How do you grip a small protein whose surface mixes acidic side chains, serines and scattered hydrophobic groups? That is the problem posed by this site on an acyl carrier protein from Nostoc: a binder has to cover the greasy parts without leaving polar groups stripped of water and short of partners. Here we compare variants of a 68-residue helical minibinder. Every structure and binding effect described is computed rather than measured.

Target sequence: MELENLQIDSTLKISEVLKTKVTVAEIQAWLISYLASALEIASDEIDVTLPLHSYGLDSSAAVSLTGDLGDFLECQLEPDLLIDYPTIEALAQHLGDIEEITL

Starting binder: SPMEAIAIAINVKLLRKLREAIGNERLFEERLYMFDSLFEADRKYLSKEAQNRILAKRSDIVSRFKNQ

The two are predicted to dock like this:
């Protein structure tokens, strides 16, 4: 059953406001999809425990990844985060714990 | 070229992070592996002169790590 536009708009707005608390699982899923697309490989070939450098990413890809990830999380991320948190698992955990720190 | 400038900036930043790790053998070795992987992937964007300058900086940092 369709709700009145006011009710649907209120529900959607509440959900959008809560998006600033993106979960570790959501960040991990985003990274898997992003890397699979950027590397032109299947998502199931992405191992979240492998260092990101093992996929052969170049500087253009690193800048794009951190820029796009920052857009997704609504904060600014520096590419050198990939040095300190070199796996999808470590990076997603770090960012999920910080709750969208602006850099 | 814009791609060369981007590659130089990122490689230099990673070299700076590598130098910061000199006092920590495990971290240094991990960052060195990451630098070498990135540099090889970026080689297509870099002039020979830029490659030589970046590799000279790497050599200096590795020498300092070995001499501590």
């Amino acid at each position: 059953m369709e709700l009145e536009n006011l009710q649907i708009d209120s529900t959607l707005k509440i959900s959008e406001v809560l998006k600033t608390k993106v979960t570790v699982a959501e960040i991990q899923a985003w990274l898997i999809s992003y890397l699979a697309s950027a590397l032109e490989i299947a998502s199931d070939e992405i191992d979240v425990t492998l260092p990101l450098h093992s996929y052969g990413l170049d500087s253009s890809a690193a800048v794009s990844l951190t820029g796009d990830l920052g857009d997704f999380l609504e904060c600014q991320l520096e590419p050198d985060l990939l040095i300190d948190y070199p796996t999808i698992e470590a990076l997603a955990q770090h960012l999920g714990d910080i709750e969208e720190i602006t850099l | 070229s814009p791609m060369e400038a981007i590659a130089i900036a990122i490689n230099v930043k990673l070299l700076r992070k590598l130098r910061e790790a000199i006092g920590n053998e495990r971290l240094f070795e991990e960052r060195l592996y990451m630098f070498d992987s990135l540099f090889e992937a970026d080689r297509k964007y870099l002039s020979k002169e830029a490659q030589n300058r970046i590799l000279a900086k790497r050599s200096d940092i590795v020498s300092r790590f070995k001499n501590q």

Each round makes one replacement in the template, meaning the best binder so far.

## Round 1: Asp42Ser

Asp42, on the binder's second helix, hydrogen-bonds to the side chain and backbone of target Ser59, but sits near the like-charged Asp58. How does Asp42Ser rate?

Result: Most likely very harmful. No reliable binding pose emerges, suggesting that aspartate's hydrogen bonds outweigh any repulsion.

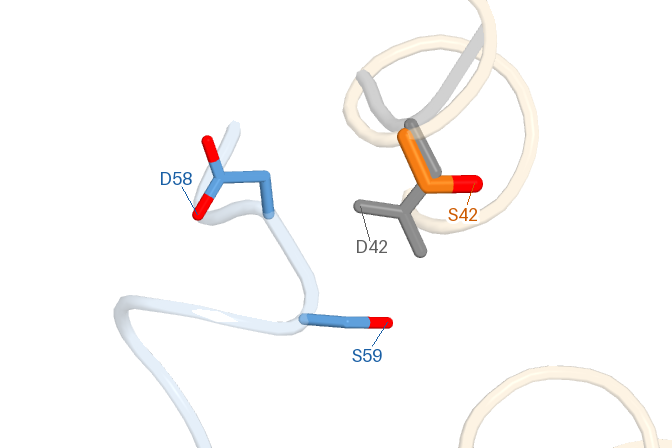
Asp42Ser overlaid on the template's pose, with the old side chain gray, the new one orange, and target Asp58 and Ser59 blue. In every panel, a dashed line is a polar contact in that particular model; the discussion ignores those that don't recur across predictions.

## Round 2: Ala41Leu

Say we engineer in Ala41Leu, where alanine rests against target Asp58. Gain, loss or no real change?

Result: No real change is predicted. Leucine also reaches target His53 and Gly56, but the extra contact brings no clear benefit, so alanine stays.

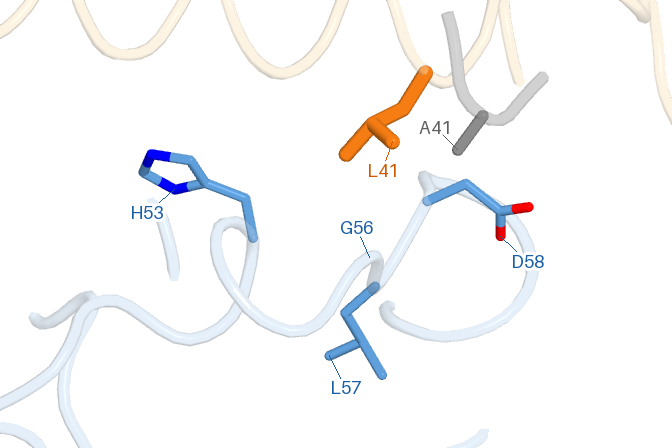
Ala41Leu beside target His53, Gly56, Leu57 and Asp58.

## Round 3: Tyr45Arg

Binder Tyr45 lies against target Asp58 and hydrogen-bonds to it. Is Tyr45Arg predicted to strengthen or weaken binding?

Result: Predicted to weaken it greatly. Despite arginine's complementary charge, the binder finds no convincing pose. The rigid ring may position a hydrogen bond in a way a flexible chain cannot.

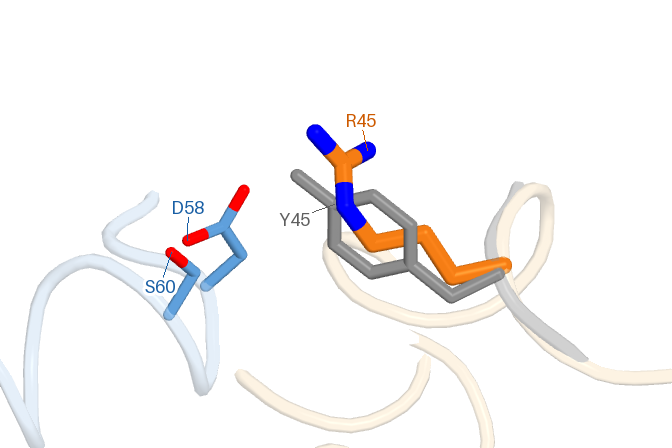
Tyr45Arg overlaid on the template's pose, near target Asp58 and Ser60.

## Round 4: Leu14Val

Leu14, on the binder's first helix, touches target Ile83. Does Leu14Val lose or gain affinity?

Result: It gains a great deal of predicted affinity and becomes the template. Valine touches the same residue, so the contacts don't explain the gain; perhaps a shorter side chain lets the helix settle better.

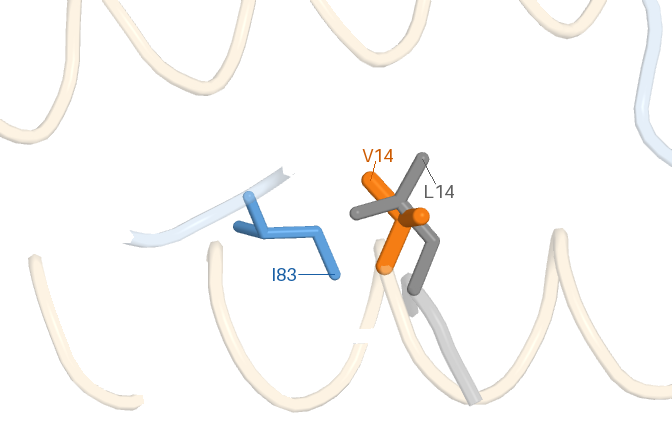
Leu14Val next to target Ile83.

## Round 5: Met34Thr

In this template, Met34 on the second helix meets target Ile83 and Pro86. Is Met34Thr a gain, a loss or neutral?

Result: A predicted loss. Threonine touches target His53 instead, and is probably too short to reach the hydrophobic patch.

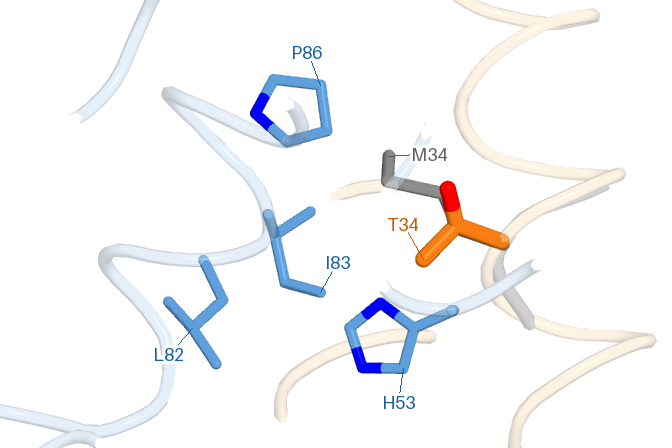
Met34Thr with target His53, Leu82, Ile83 and Pro86.

## Round 6: Met34Trp

Met34Trp puts a large ring in place of the same methionine, beside target Ile83 and Pro86. How does it rate?

Result: Harmful, most likely. Tryptophan keeps those partners and adds target Pro51 and His53, so methionine's flexible fit may matter more than sheer coverage.

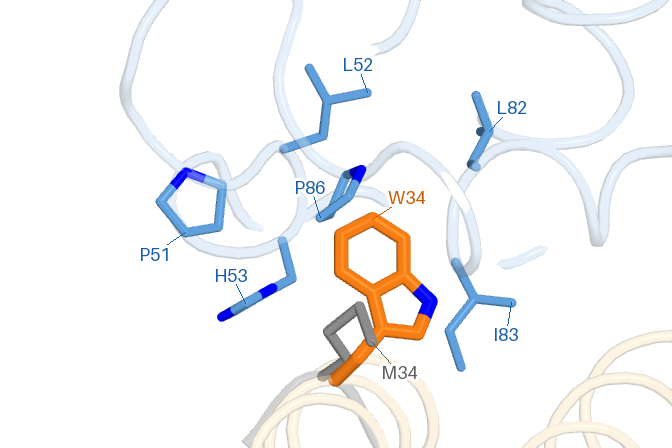
Met34Trp among target Pro51, His53, Ile83 and Pro86.

## Round 7: Ile10Phe

Ile10, on the binder's first helix, contacts target Ser59, Val63 and Pro79. Suppose we make Ile10Phe: gain, loss or no real change?

Result: A computed gain, carried forward. The ring spans target Ser59, Ala62, Pro79 and Ile83, plausibly filling this mostly nonpolar area better. Target His53 also exchanges binder Leu38 for Tyr33 and Met34 as neighbours.

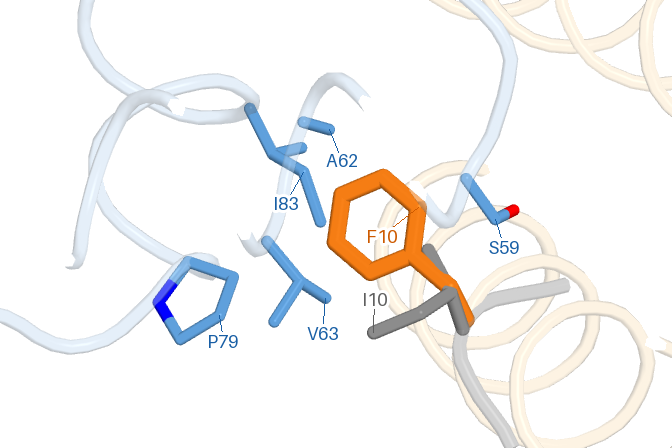
Ile10Phe with target Ser59, Ala62, Val63, Pro79 and Ile83.

## Round 8: Phe10Asn

Phe10Asn swaps the ring lying across target Ser59, Ala62, Pro79 and Ile83 for an amide. Should binding strengthen or weaken?

Result: It is predicted to weaken sharply. Asparagine keeps only Ser59, and its hydrogen bond there apparently cannot repay the lost hydrophobic contact.

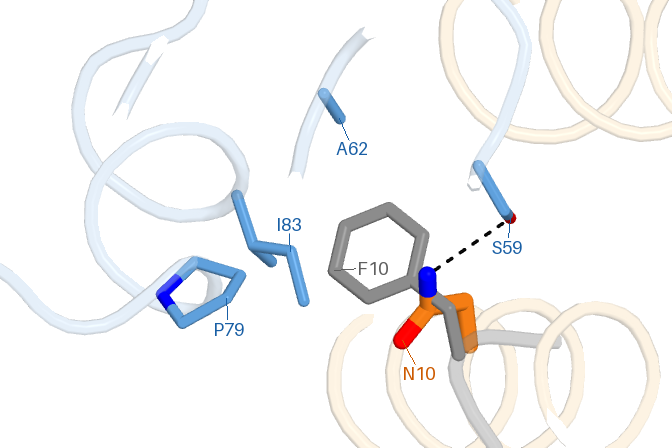
Phe10Asn with target Ser59, Ala62, Pro79 and Ile83.

## Round 9: Ile6Arg

A helical turn away, binder Ile6 leans on target Ser59. Does Ile6Arg lose or gain affinity?

Result: Modelled affinity falls steeply. Arginine hydrogen-bonds to target Ser60 and touches Val63, and binder Lys44 gains a salt bridge. However, binder Met3 leaves Ser60 and binder Lys13 loses its bridge to target Asp80, so the longer side chain may disturb the wider fit.

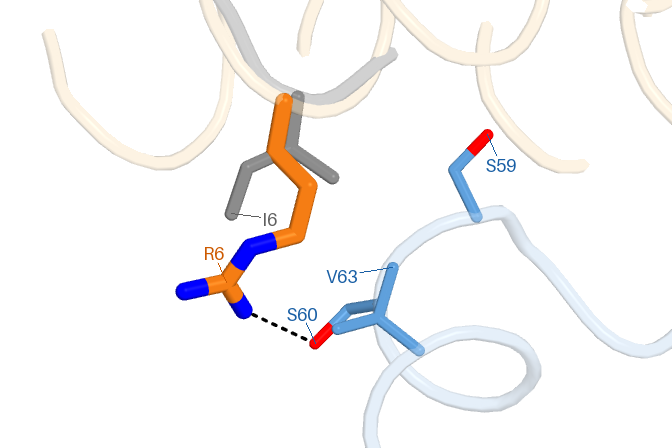
Ile6Arg near target Ser59, Ser60 and Val63.

## Round 10: Ala7Leu

Binder Ala7 only grazes target Ser59. Would you label Ala7Leu gain, loss or neutral?

Result: A predicted loss. Leucine presses on target Ser59 and Ser60, while binder Ile6 and Leu38 lose Ser59 and binder Tyr45 loses its hydrogen bond to target Asp58. The added bulk may act as a wedge.

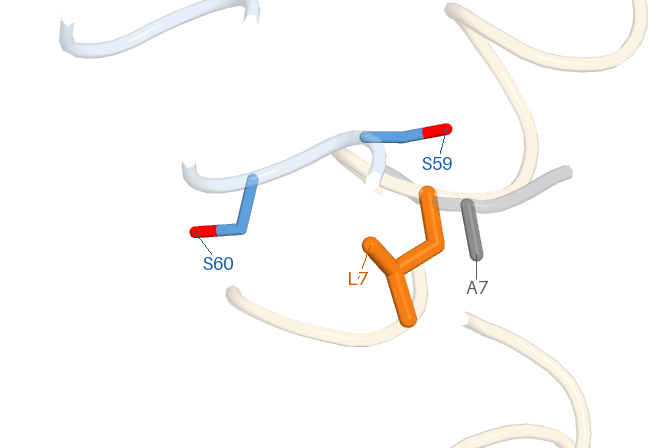
Ala7Leu facing target Ser59 and Ser60.

## Round 11: Met3Lys

Near the binder's amino terminus, Met3 rests on target Ser60. How would you rate Met3Lys?

Result: Neutral, most likely, and methionine stays. Lysine hardly reaches Ser60, which suggests this contact contributes little.

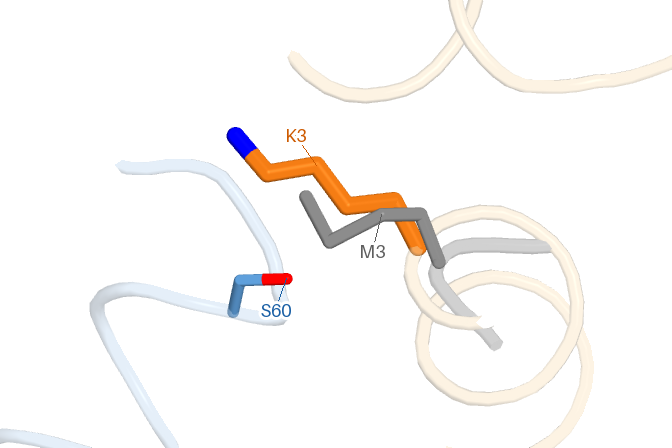
Met3Lys beside target Ser60.

## Round 12: Leu38Tyr

Leu38, on the binder's second helix, contacts target Asp58 and Ser59. Say we introduce Leu38Tyr: what happens to binding?

Result: A predicted gain, and a new template. Tyrosine lies against target His53, Leu57, Asp58 and Ala62. Its broad ring probably fits this mixed surface better, even though binder Phe10 loses touch with target Ile83.

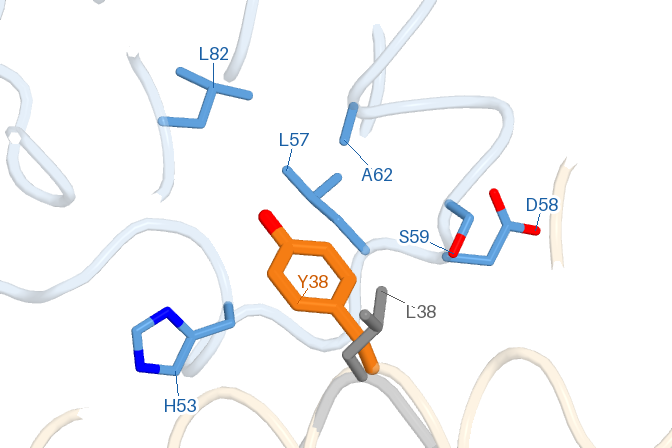
Leu38Tyr among target His53, Leu57, Asp58, Ser59 and Ala62.

## Round 13: Met34Arg

Binder Met34 now touches target His53, Ile83 and Pro86. Is Met34Arg expected to strengthen or weaken binding?

Result: Expected to weaken it greatly. Arginine keeps those partners and hydrogen-bonds to the Ile83 backbone, but burying its charge is probably costly. Binder Lys13 also switches from target Asp80 to Glu78, and binder Tyr38 loses target Ala62.

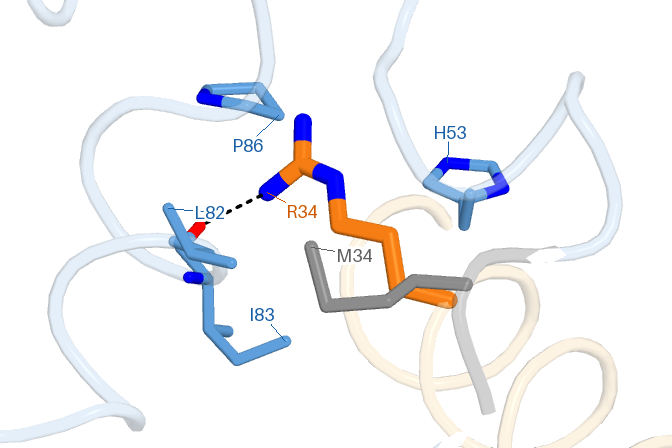
Met34Arg with target His53, Leu82, Ile83 and Pro86.

## Round 14: Tyr33Arg

Next door, binder Tyr33 sits against target His53 and Ser54. Does Tyr33Arg lose or gain affinity?

Result: Neither, by prediction, so tyrosine stays. Arginine merely brushes His53, while binder Ser37 gains a hydrogen bond to that residue's backbone. Either this compensates or the ring contributes little.

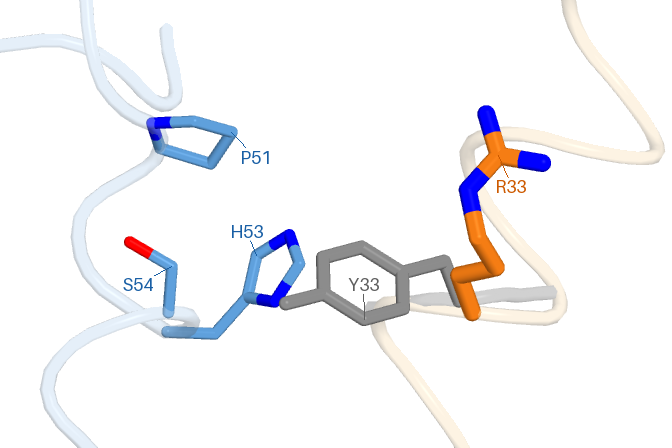
Tyr33Arg near target Pro51, His53 and Ser54.

## Round 15: Phe10Trp

Binder Phe10 currently covers target Ser59, Ala62 and Pro79. Is Phe10Trp a gain, a loss or neutral?

Result: Computed as neutral, leaving the template unchanged. Tryptophan adds target Ile83 to those contacts, but phenylalanine seems to supply enough surface already.

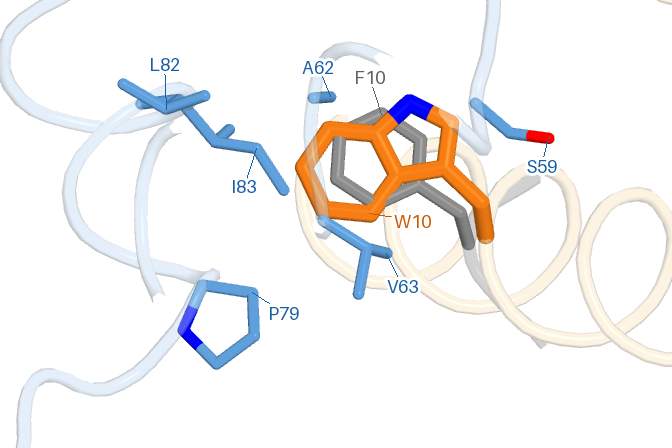
Phe10Trp with target Ser59, Ala62, Pro79 and Ile83.

## Round 16: Ser37Leu

Ser37, on the binder's second helix, touches target His53. How does Ser37Leu rate as a modification?

Result: Most likely very harmful. Leucine still touches His53, so the contacts offer no explanation. There may simply be too little room for it.

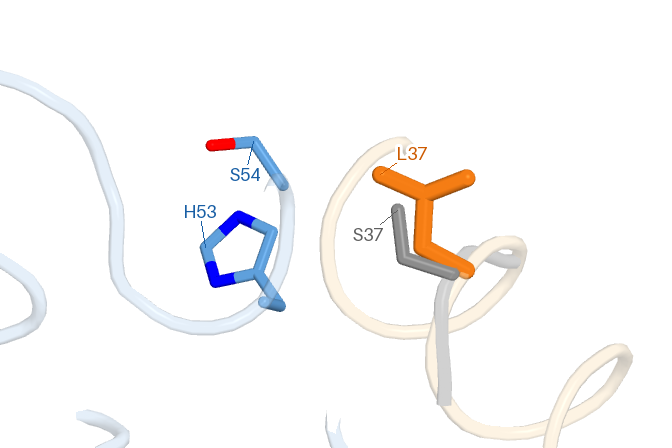
Ser37Leu beside target His53 and Ser54.

## Round 17: Arg31Pro

Arg31, also on the binder's second helix, forms a salt bridge with target Asp84. Suppose we build in Arg31Pro: gain, loss or no real change?

Result: A large predicted loss. Proline makes no lasting contact and the pose shifts, separating binder Lys13, Met34 and Tyr38 from target Asp80, Pro86 and Ala62, respectively. Both the missing charge and proline's tendency to distort helices could contribute.

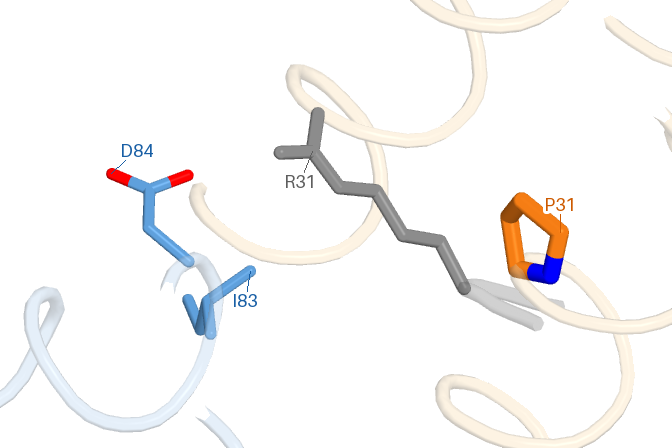
Arg31Pro near target Ile83 and Asp84.

## What this target wants

The best design combines Leu14Val, Ile10Phe and Leu38Tyr. It ranks far above the start, with a confidently predicted interface.

Final binder: SPMEAIAIAFNVKVLRKLREAIGNERLFEERLYMFDSYFEADRKYLSKEAQNRILAKRSDIVSRFKNQ

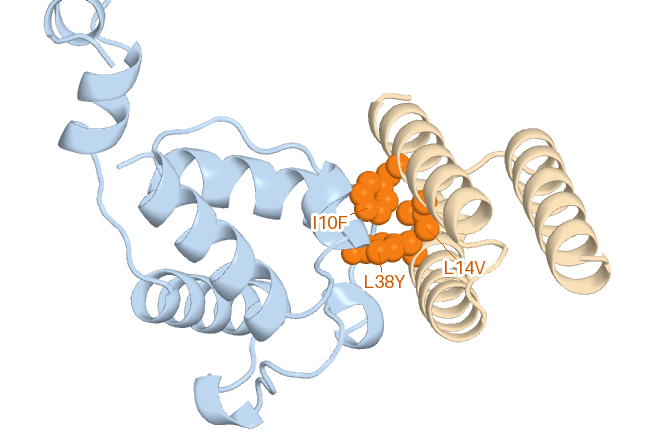
The final complex, with the target pale blue, the binder pale orange and side chains that differ from the start as orange spheres.

The predictions favor aromatic rings at the heart of the binder's interface: phenylalanine or tryptophan at position 10, over target Ala62 and Pro79, and tyrosine at 38, against target His53 and Leu57. Around target Ile83, they prefer compact valine at binder position 14 and flexible, uncharged methionine at 34.

They also favor keeping the polar anchors: binder Asp42 on target Ser59, and binder Tyr45 on target Asp58. Binder Lys13, Lys17 and Arg31 complement target Asp80 and Asp84, although no round isolates the value of those charges. Binder positions 3 and 33 look more forgiving.

The things to avoid in the binder, by these predictions, are bulk at 7 and 37, a small polar side chain at 10, proline at 31, and arginine at 6, 34 or 45. Even on this acidic surface, fit appears to matter more than added positive charge.